The starting design is a 78-residue minibinder whose three helices lie against its target, a CbrC family protein from Selenomonas ruminantium. Every structure and binding effect described here is a computed prediction, not an experimental finding.

Target sequence: MKESTFRYYPNIYADEALVHADGVCQCCGKNVHEYIEFMYTEEKVDCICLPCIHDGSAAIKFQGEFIAAADWVSDSAKREELFHRTPGYISIQDVYWLACCDDYCQFLRYVDDINDLDELGCQEELLQEYAQRKDSHPLDFVRKYLHRDWDVRGYLFKCMHCGKYHLWVDVD

Starting binder: RREEERRERSLERYKKIKKMSKEELKELKKELDKEAEEAKEKYKKYPGDLPPKDLRETFKFQNPARKIVQTLLEEKER

Predicted structure:
């Protein structure tokens, strides 16, 4: 339902991860017109409605998760909310979630070209912060290859507490 | 189509790693960390004018399996 709100994924209703098509939710059995088509689970899952993600029913029914890995957050209730009650975004590699201030960041949008970061007014600060993350790609690589001509994609996050932006980048 | 292939690779990676014991996860992490360091060293030697033809060498800087393994180990050590 469009009334479900996700703390860590505020833009889900406008995001390409939400499929707008007719389907039958594999969790509740209802006919739906929008759904998430992927879940980390042993069974094949390709149609789960947002309410079944939000209330945790899908994660319980399929004994699975929507997020593969994330930065450490100490509160187990927040970890439960992220992995089991938040949709996964579309990523080149496994879905990874950034944290800041001991809480998960909000996923805002994809970054398909590094120049799309210019509008934030903090591009260089964002890239320098990215460079300090464990397992970040070198900045010269990101500057060269984060463009629509390559299989390199960025993911823009924002901390709910301090308001800083954070970047994740993956490659195929 | 390519998105579906990526999802299938991701799912197979997740299922394999999720079944591992704590000891197996520690060994895998050591192997993946070594591969990541080797890839960083190789990339540093790459001339900067053209992209590497095998971008998979830079992929190992951020091998997604390392993130999954680390996440699982953090949960198991709690």
């Amino acid at each position: 339902m469009k009334e479900s709100t996700f703390r860590y994924y505020p833009n889900i209703y406008a995001d390409e991860a939400l499929v707008h098509a007719d389907g039958v939710c594999q969790c509740c059995g209802k006919n739906v017109h929008e759904y998430i088509e992927f879940m980390y689970t042993e069974e094949k899952v390709d149609c789960i409605c947002l309410p079944c993600i939000h209330d945790g029913s899908a994660a319980i029914k399929f004994q699975g998760e929507f997020i593969a890995a994330a930065d450490w957050v100490s509160d187990s209730a927040k970890r439960e909310e992220l992995f089991h009650r938040t949709p996964g975004y579309i990523s080149i590699q496994d879905v990874y979630w950034l944290a800041c201030c001991d809480d998960y960041c909000q996923f805002l949008r994809y970054v398909d070209d590094i120049n799309d970061l210019d509008e934030l007014g903090c591009q260089e600060e964002l890239l320098q912060e990215y460079a300090q993350r464990k397992d970040s790609h070198p900045l010269d690589f990101v500057r060269k290859y984060l463009h629509r001509d390559w299989d390199v994609r960025g993911y823009l996050f924002k901390c709910m507490h301090c308001g800083k932006y954070h970047l994740w980048v993956d490659v195929d | 189509r390519r998105e579906e292939e990526r999802r299938e690779r991701s799912l197979e990676r997740y299922k394999k790693i999720k079944k591992m014991s704590k000891e197996e996860l520690k060994e895998l992490k050591k192997e993946l960390d070594k591969e990541a360091e080797e890839a960083k060293e190789k990339y540093k030697k790459y001339p900067g004018d053209l992209p590497p033809k095998d971008l998979r060498e830079t992929f190992k800087f951020q091998n997604p399996a390392r993130k999954i393994v680390q996440t699982l180990l953090e949960e198991k050590e709690r």

The binder's first helix presents arginines and lysines to the target's acidic Glu37, Glu42, Glu65, Asp94, Asp151 and Asp172. The second helix and the following loop rest near target Phe141 and Tyr145, while the third helix runs from around target His137 to Trp72.

What happens when the first round makes F59L and F61Y in the third helix? Binder Phe59 only grazes target His137, and binder Phe61 brushes target Asp135, Ser136 and His137. The design ranks about level with the start, which is kept. The leucine packs against target Asp172 without evident benefit, and the tyrosine's added hydroxyl finds no new partner.

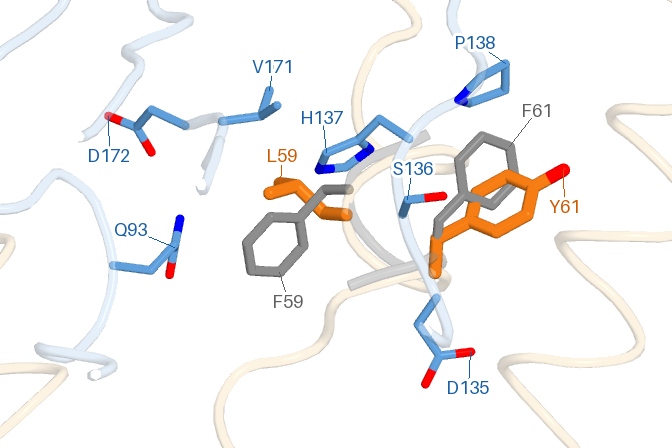
F59L and F61Y near target Asp135, His137 and Asp172, with old side chains gray, new ones orange and target residues blue. These views use one predicted model apiece and draw its polar contacts as dashes; only those that persist from model to model count as bonds in the text.

Do larger aromatic side chains, K15Y and L55W, make a difference? Binder Lys15 in the first helix rests on target Glu42, and binder Leu55 in the third skims target Phe141. Predicted binding hardly moves, and neither replacement is kept. The tyrosine hydrogen-bonds to the backbone of target Tyr40 and Thr41, and the tryptophan settles on Phe141, but packing lost at target Ile92 and Phe83 may offset this.

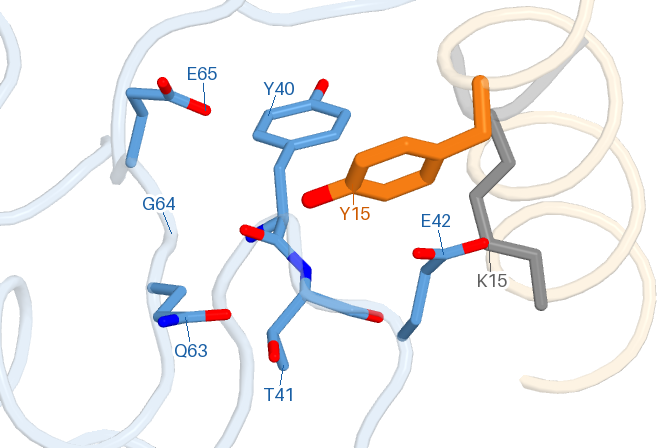
K15Y beside target Tyr40, Thr41 and Glu42.

How does the first helix respond to R6K with K19L? Binder Arg6 packs against target Ile92 and Asp172 and forms a salt bridge with the latter, while binder Lys19 pairs with target Glu42. This version is expected to be a weaker binder than the start. The new lysine keeps the bridge but not the packing, and the leucine makes no lasting contact. Either loss could be responsible.

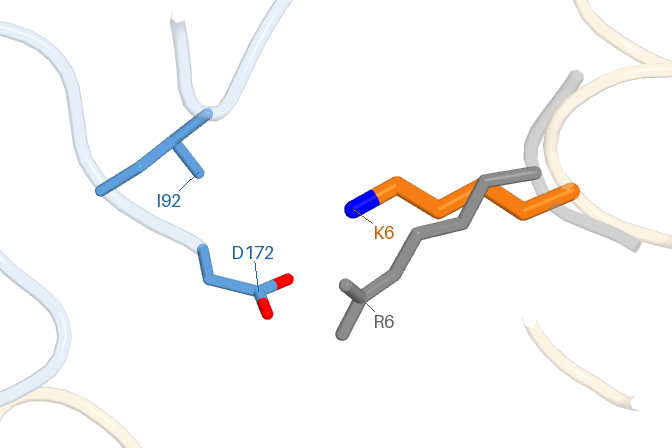
R6K near target Ile92 and Asp172, with the old binder overlaid on the new pose.

What about G48D in the loop and R66F in the third helix? Binder Gly48 lightly touches target Lys144, and binder Arg66 forms a salt bridge with target Asp135. The ranking is essentially unchanged, so the start remains the best design so far. The aspartate finds no steady partner and the phenylalanine only brushes Asp135, suggesting that this bridge is dispensable or that new first-helix contacts compensate.

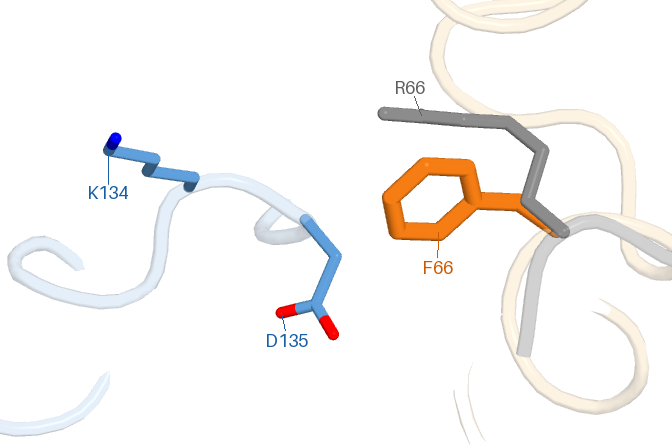
R66F beside target Lys134 and Asp135.

What does P64A do alone? Binder Pro64 sits in the third helix against target Gln93 and Asp94. The replacement brings a predicted gain, making this the best design so far. Alanine scarcely reaches Asp94, but binder Ser10 now hydrogen-bonds to target Tyr40, and binder Lys40 to the backbone of target Arg133 and Lys134. Proline restricts the backbone and cannot donate a helical hydrogen bond, so its removal may let the helices settle more favorably.

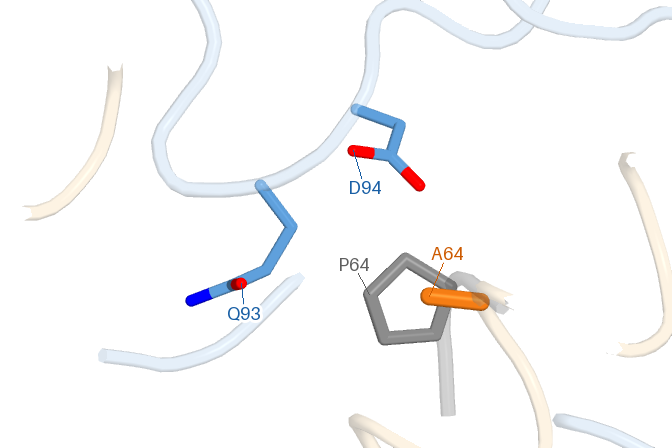
P64A next to target Gln93 and Asp94.

With Ala64 carried forward, how do I17M and I68L fare? Binder Ile17 in the first helix has no steady target contact, while binder Ile68 in the third leans on target Ala68. The result is roughly a tie, and the pair is dropped. The methionine stays unengaged and the leucine makes only glancing contacts. Binder Glu75 also loses its salt bridge to target Arg79, at no apparent net cost.

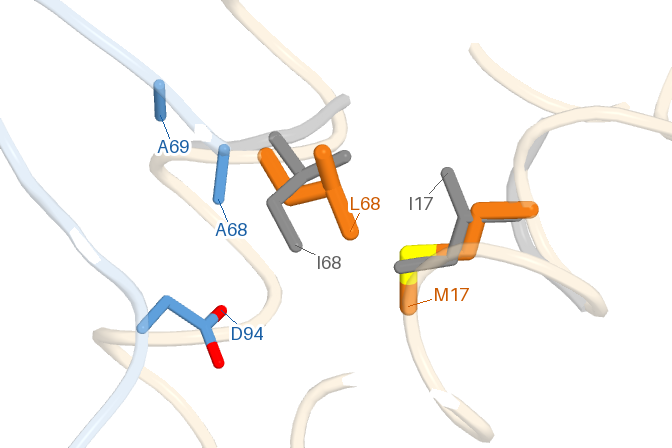
I68L and I17M, shown with target Ala68, Ala69 and Asp94.

What follows from K44P in the second helix and E75G in the third? Binder Lys44 grazes target Pro138, and binder Glu75 pairs with target Arg79. Together they are predicted to destabilize the complex. Neither new residue holds the target, and binder Lys40 loses its bonds to the target backbone. Since the Arg79 bridge vanished harmlessly in the previous round, the tendency of proline and glycine to unsettle helices may matter more.

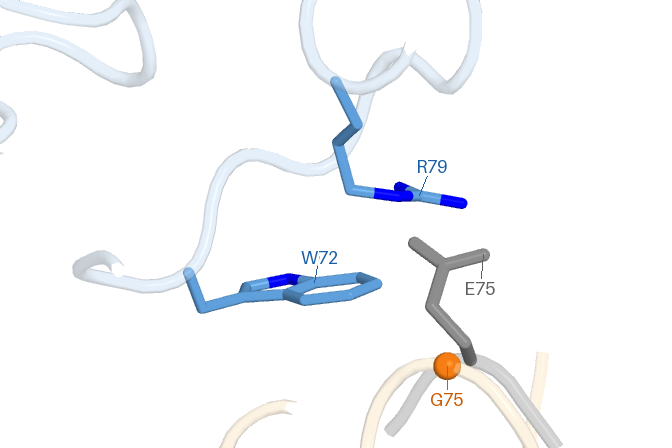
E75G near target Trp72 and Arg79.

How do R6G and R9K affect the first helix? Binder Arg6 engages target Ile92 and Asp172, whereas binder Arg9 has no stable partner at this stage. The design scores below the best design so far. Neither new residue keeps hold of the target. The likelier cause is at position 6, where glycine removes both charge and packing and may loosen the helix.

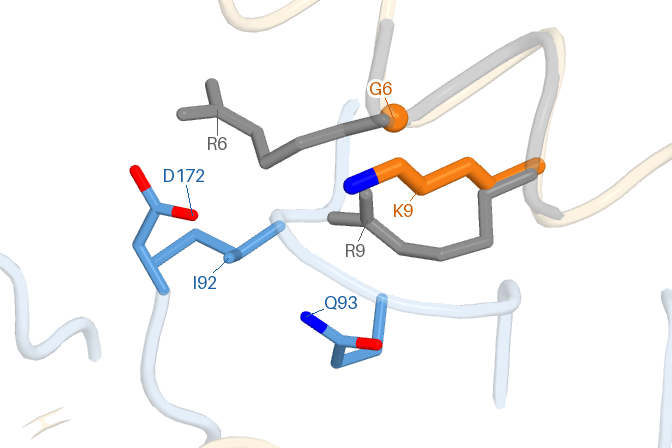
R6G and R9K with target Ile92, Gln93 and Asp172.

What does extra bulk in the loop, L50W, achieve? Binder Leu50 nestles against target Phe141 and Tyr145. The outcome is a predicted loss. Tryptophan reaches the same rings, but binder Arg56 leaves Phe141, and binder Ser10 and Lys40 lose hydrogen bonds. The larger side chain may nudge the binder out of position.

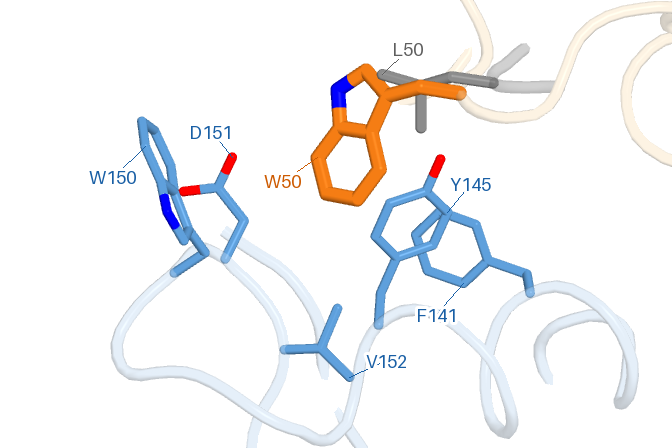
L50W among target Phe141, Tyr145 and Trp150.

How does a charge, Y43E, sit in the second helix? Binder Tyr43 hydrogen-bonds to target His137 and packs against it, Pro138 and Phe141. This design ranks lower. Glutamate merely brushes Pro138, probably because a charged side chain cannot cover this patch of rings as tyrosine does.

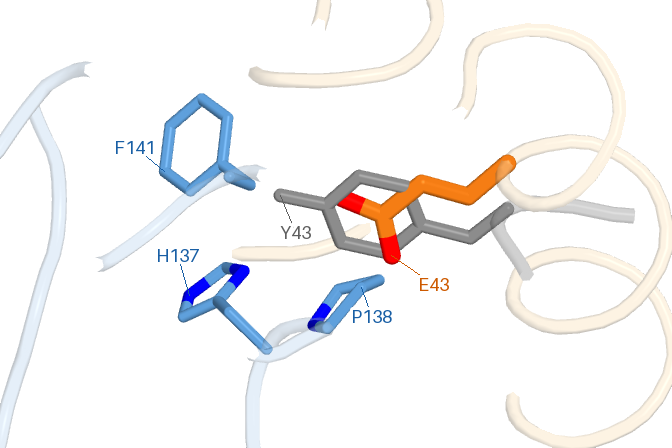
Y43E facing target His137, Pro138 and Phe141.

What comes of pairing R2E with Y14F in the first helix? Binder Arg2 bridges to target Asp151 and Asp172, while binder Tyr14 lies on target Tyr40 and hydrogen-bonds to target Glu65. A weaker binder is expected. The glutamate loses both bridges, and the phenylalanine packs against target Tyr40 and Ala68 but lacks the hydroxyl for Glu65. Reversing a charge near acidic residues is a plausible cause, though the effects cannot be separated.

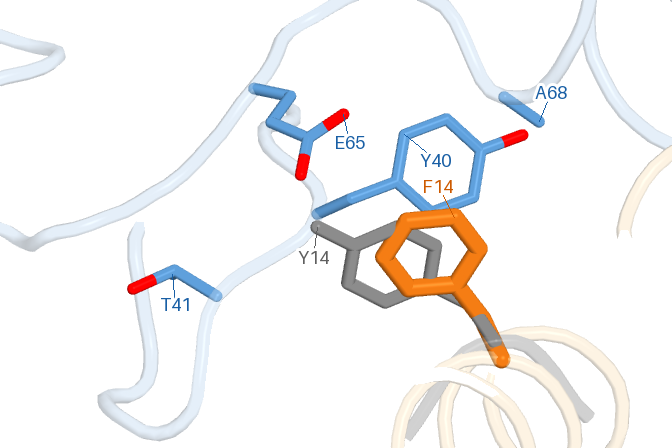
Y14F beside target Tyr40, Glu65 and Ala68.

Where do R7M and F59H leave the design? Binder Arg7 in the first helix lies along target Glu37 and Phe38, forming a salt bridge with the former, and binder Phe59 now packs against target Asp135, Ser136 and His137. The predicted loss is large. Methionine retains only Phe38, and histidine just grazes His137. The missing bridge may matter greatly, since leucine was tolerated at position 59, but that round came before Phe59 was so closely engaged.

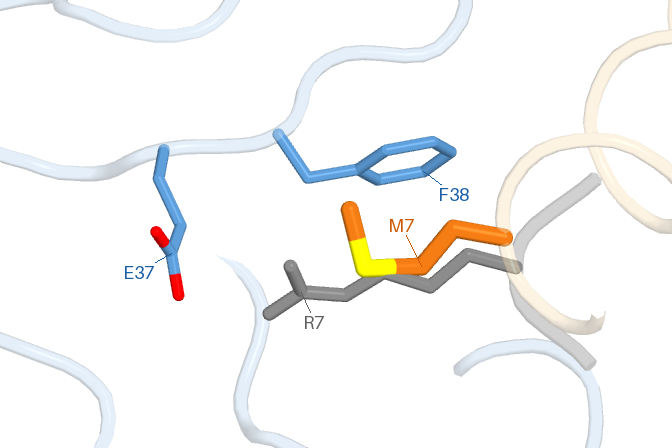
R7M next to target Glu37 and Phe38.

And what of K40Y with F59K? Binder Lys40 in the second helix hydrogen-bonds to the backbone of target Arg133, Lys134 and Ser136, in the loop that binder Phe59 also touches. The pair scores below the best design so far. The tyrosine instead meets target Pro138, and the new lysine meets target Val171. Loosening the grip on that loop probably explains the result, with neither replacement singled out.

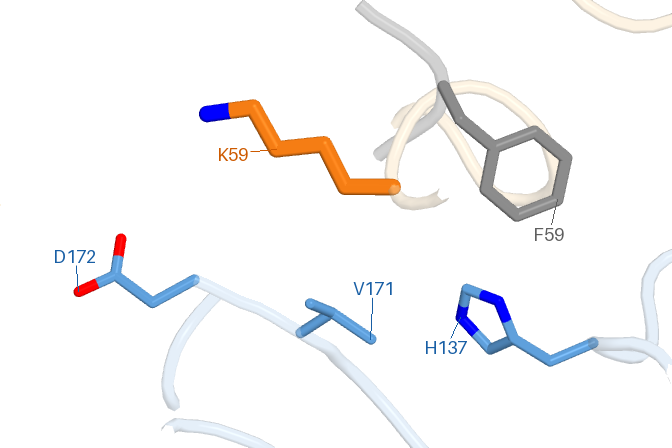
F59K near target His137, Val171 and Asp172, with the old binder overlaid on the new pose.

Does a shorter polar side chain, N63S, matter in the third helix? Binder Asn63 rests against target Asp135. The replacement is predicted to destabilize the complex. Serine makes no steady contact, and binder Lys40 trades its bonds to the backbone of target Arg133 and Lys134 for a salt bridge with Asp135. Asparagine may therefore help organize this corner of the interface.

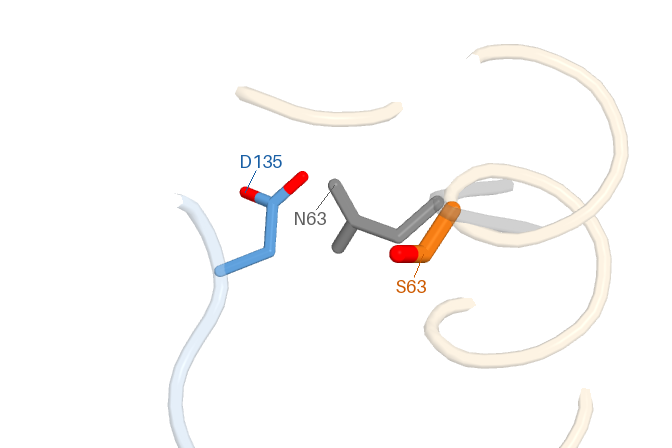
N63S beside target Asp135.

What happens with E3L and R78Q, at opposite ends of the chain? Binder Glu3 has no steady contact, though it began close to target Glu37, and binder Arg78 lies on target Trp72. The design ranks higher, and both replacements are kept. Leucine lightly touches target Glu37 and Ile90, glutamine stays on Trp72, and binder Ser10 gains packing against target Asp94. Removing a negative charge near an acidic surface may help, but the contacts do not settle the cause.

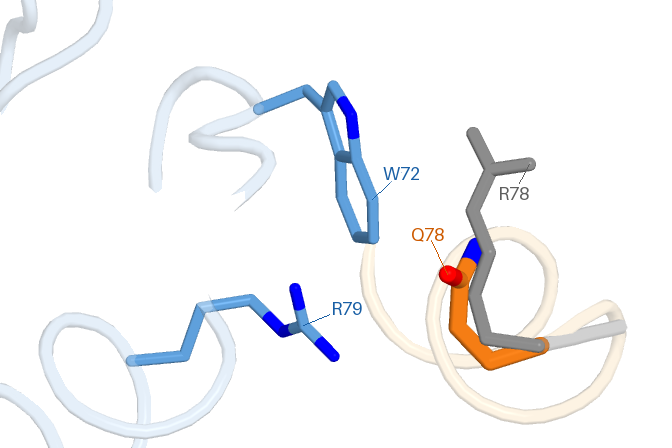
R78Q near target Trp72 and Arg79.

The best design overall carries E3L, P64A and R78Q. It is expected to be a stronger binder than the start, and its interface is modelled with confidence.

Final binder: RRLEERRERSLERYKKIKKMSKEELKELKKELDKEAEEAKEKYKKYPGDLPPKDLRETFKFQNAARKIVQTLLEEKEQ

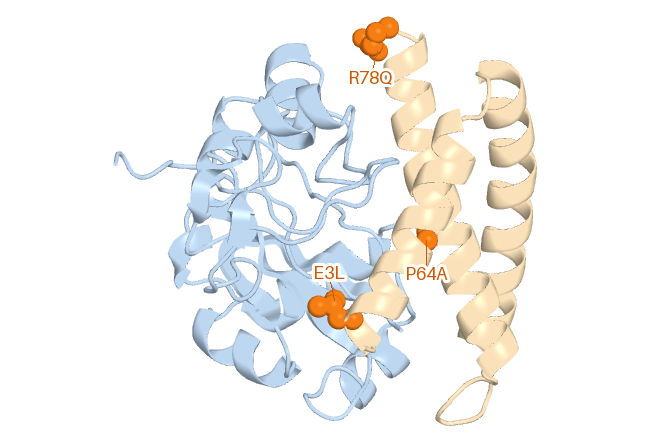
The final complex, with the target pale blue, the binder pale orange and side chains that differ from the start as orange spheres.

Against this target, the predictions favor a positively charged first helix, with binder Arg2, Arg6 and Arg7 reaching target Asp151, Asp172 and Glu37, and binder Tyr14 offering both a ring and a hydroxyl, although that evidence comes from paired replacements. Along the target stretch from Arg133 to Tyr145, they favor a binder with a hydrogen-bonding lysine at 40, tyrosine at 43, leucine rather than tryptophan at 50, asparagine at 63 and probably a hydrophobic side chain at 59. Alanine is preferred to proline at 64, and uncharged residues at 3 and 78 are favored as a pair. The predictions argue against putting proline or glycine into the helices, facing acidic or aromatic patches with glutamate, and counting on bulk alone to improve the fit.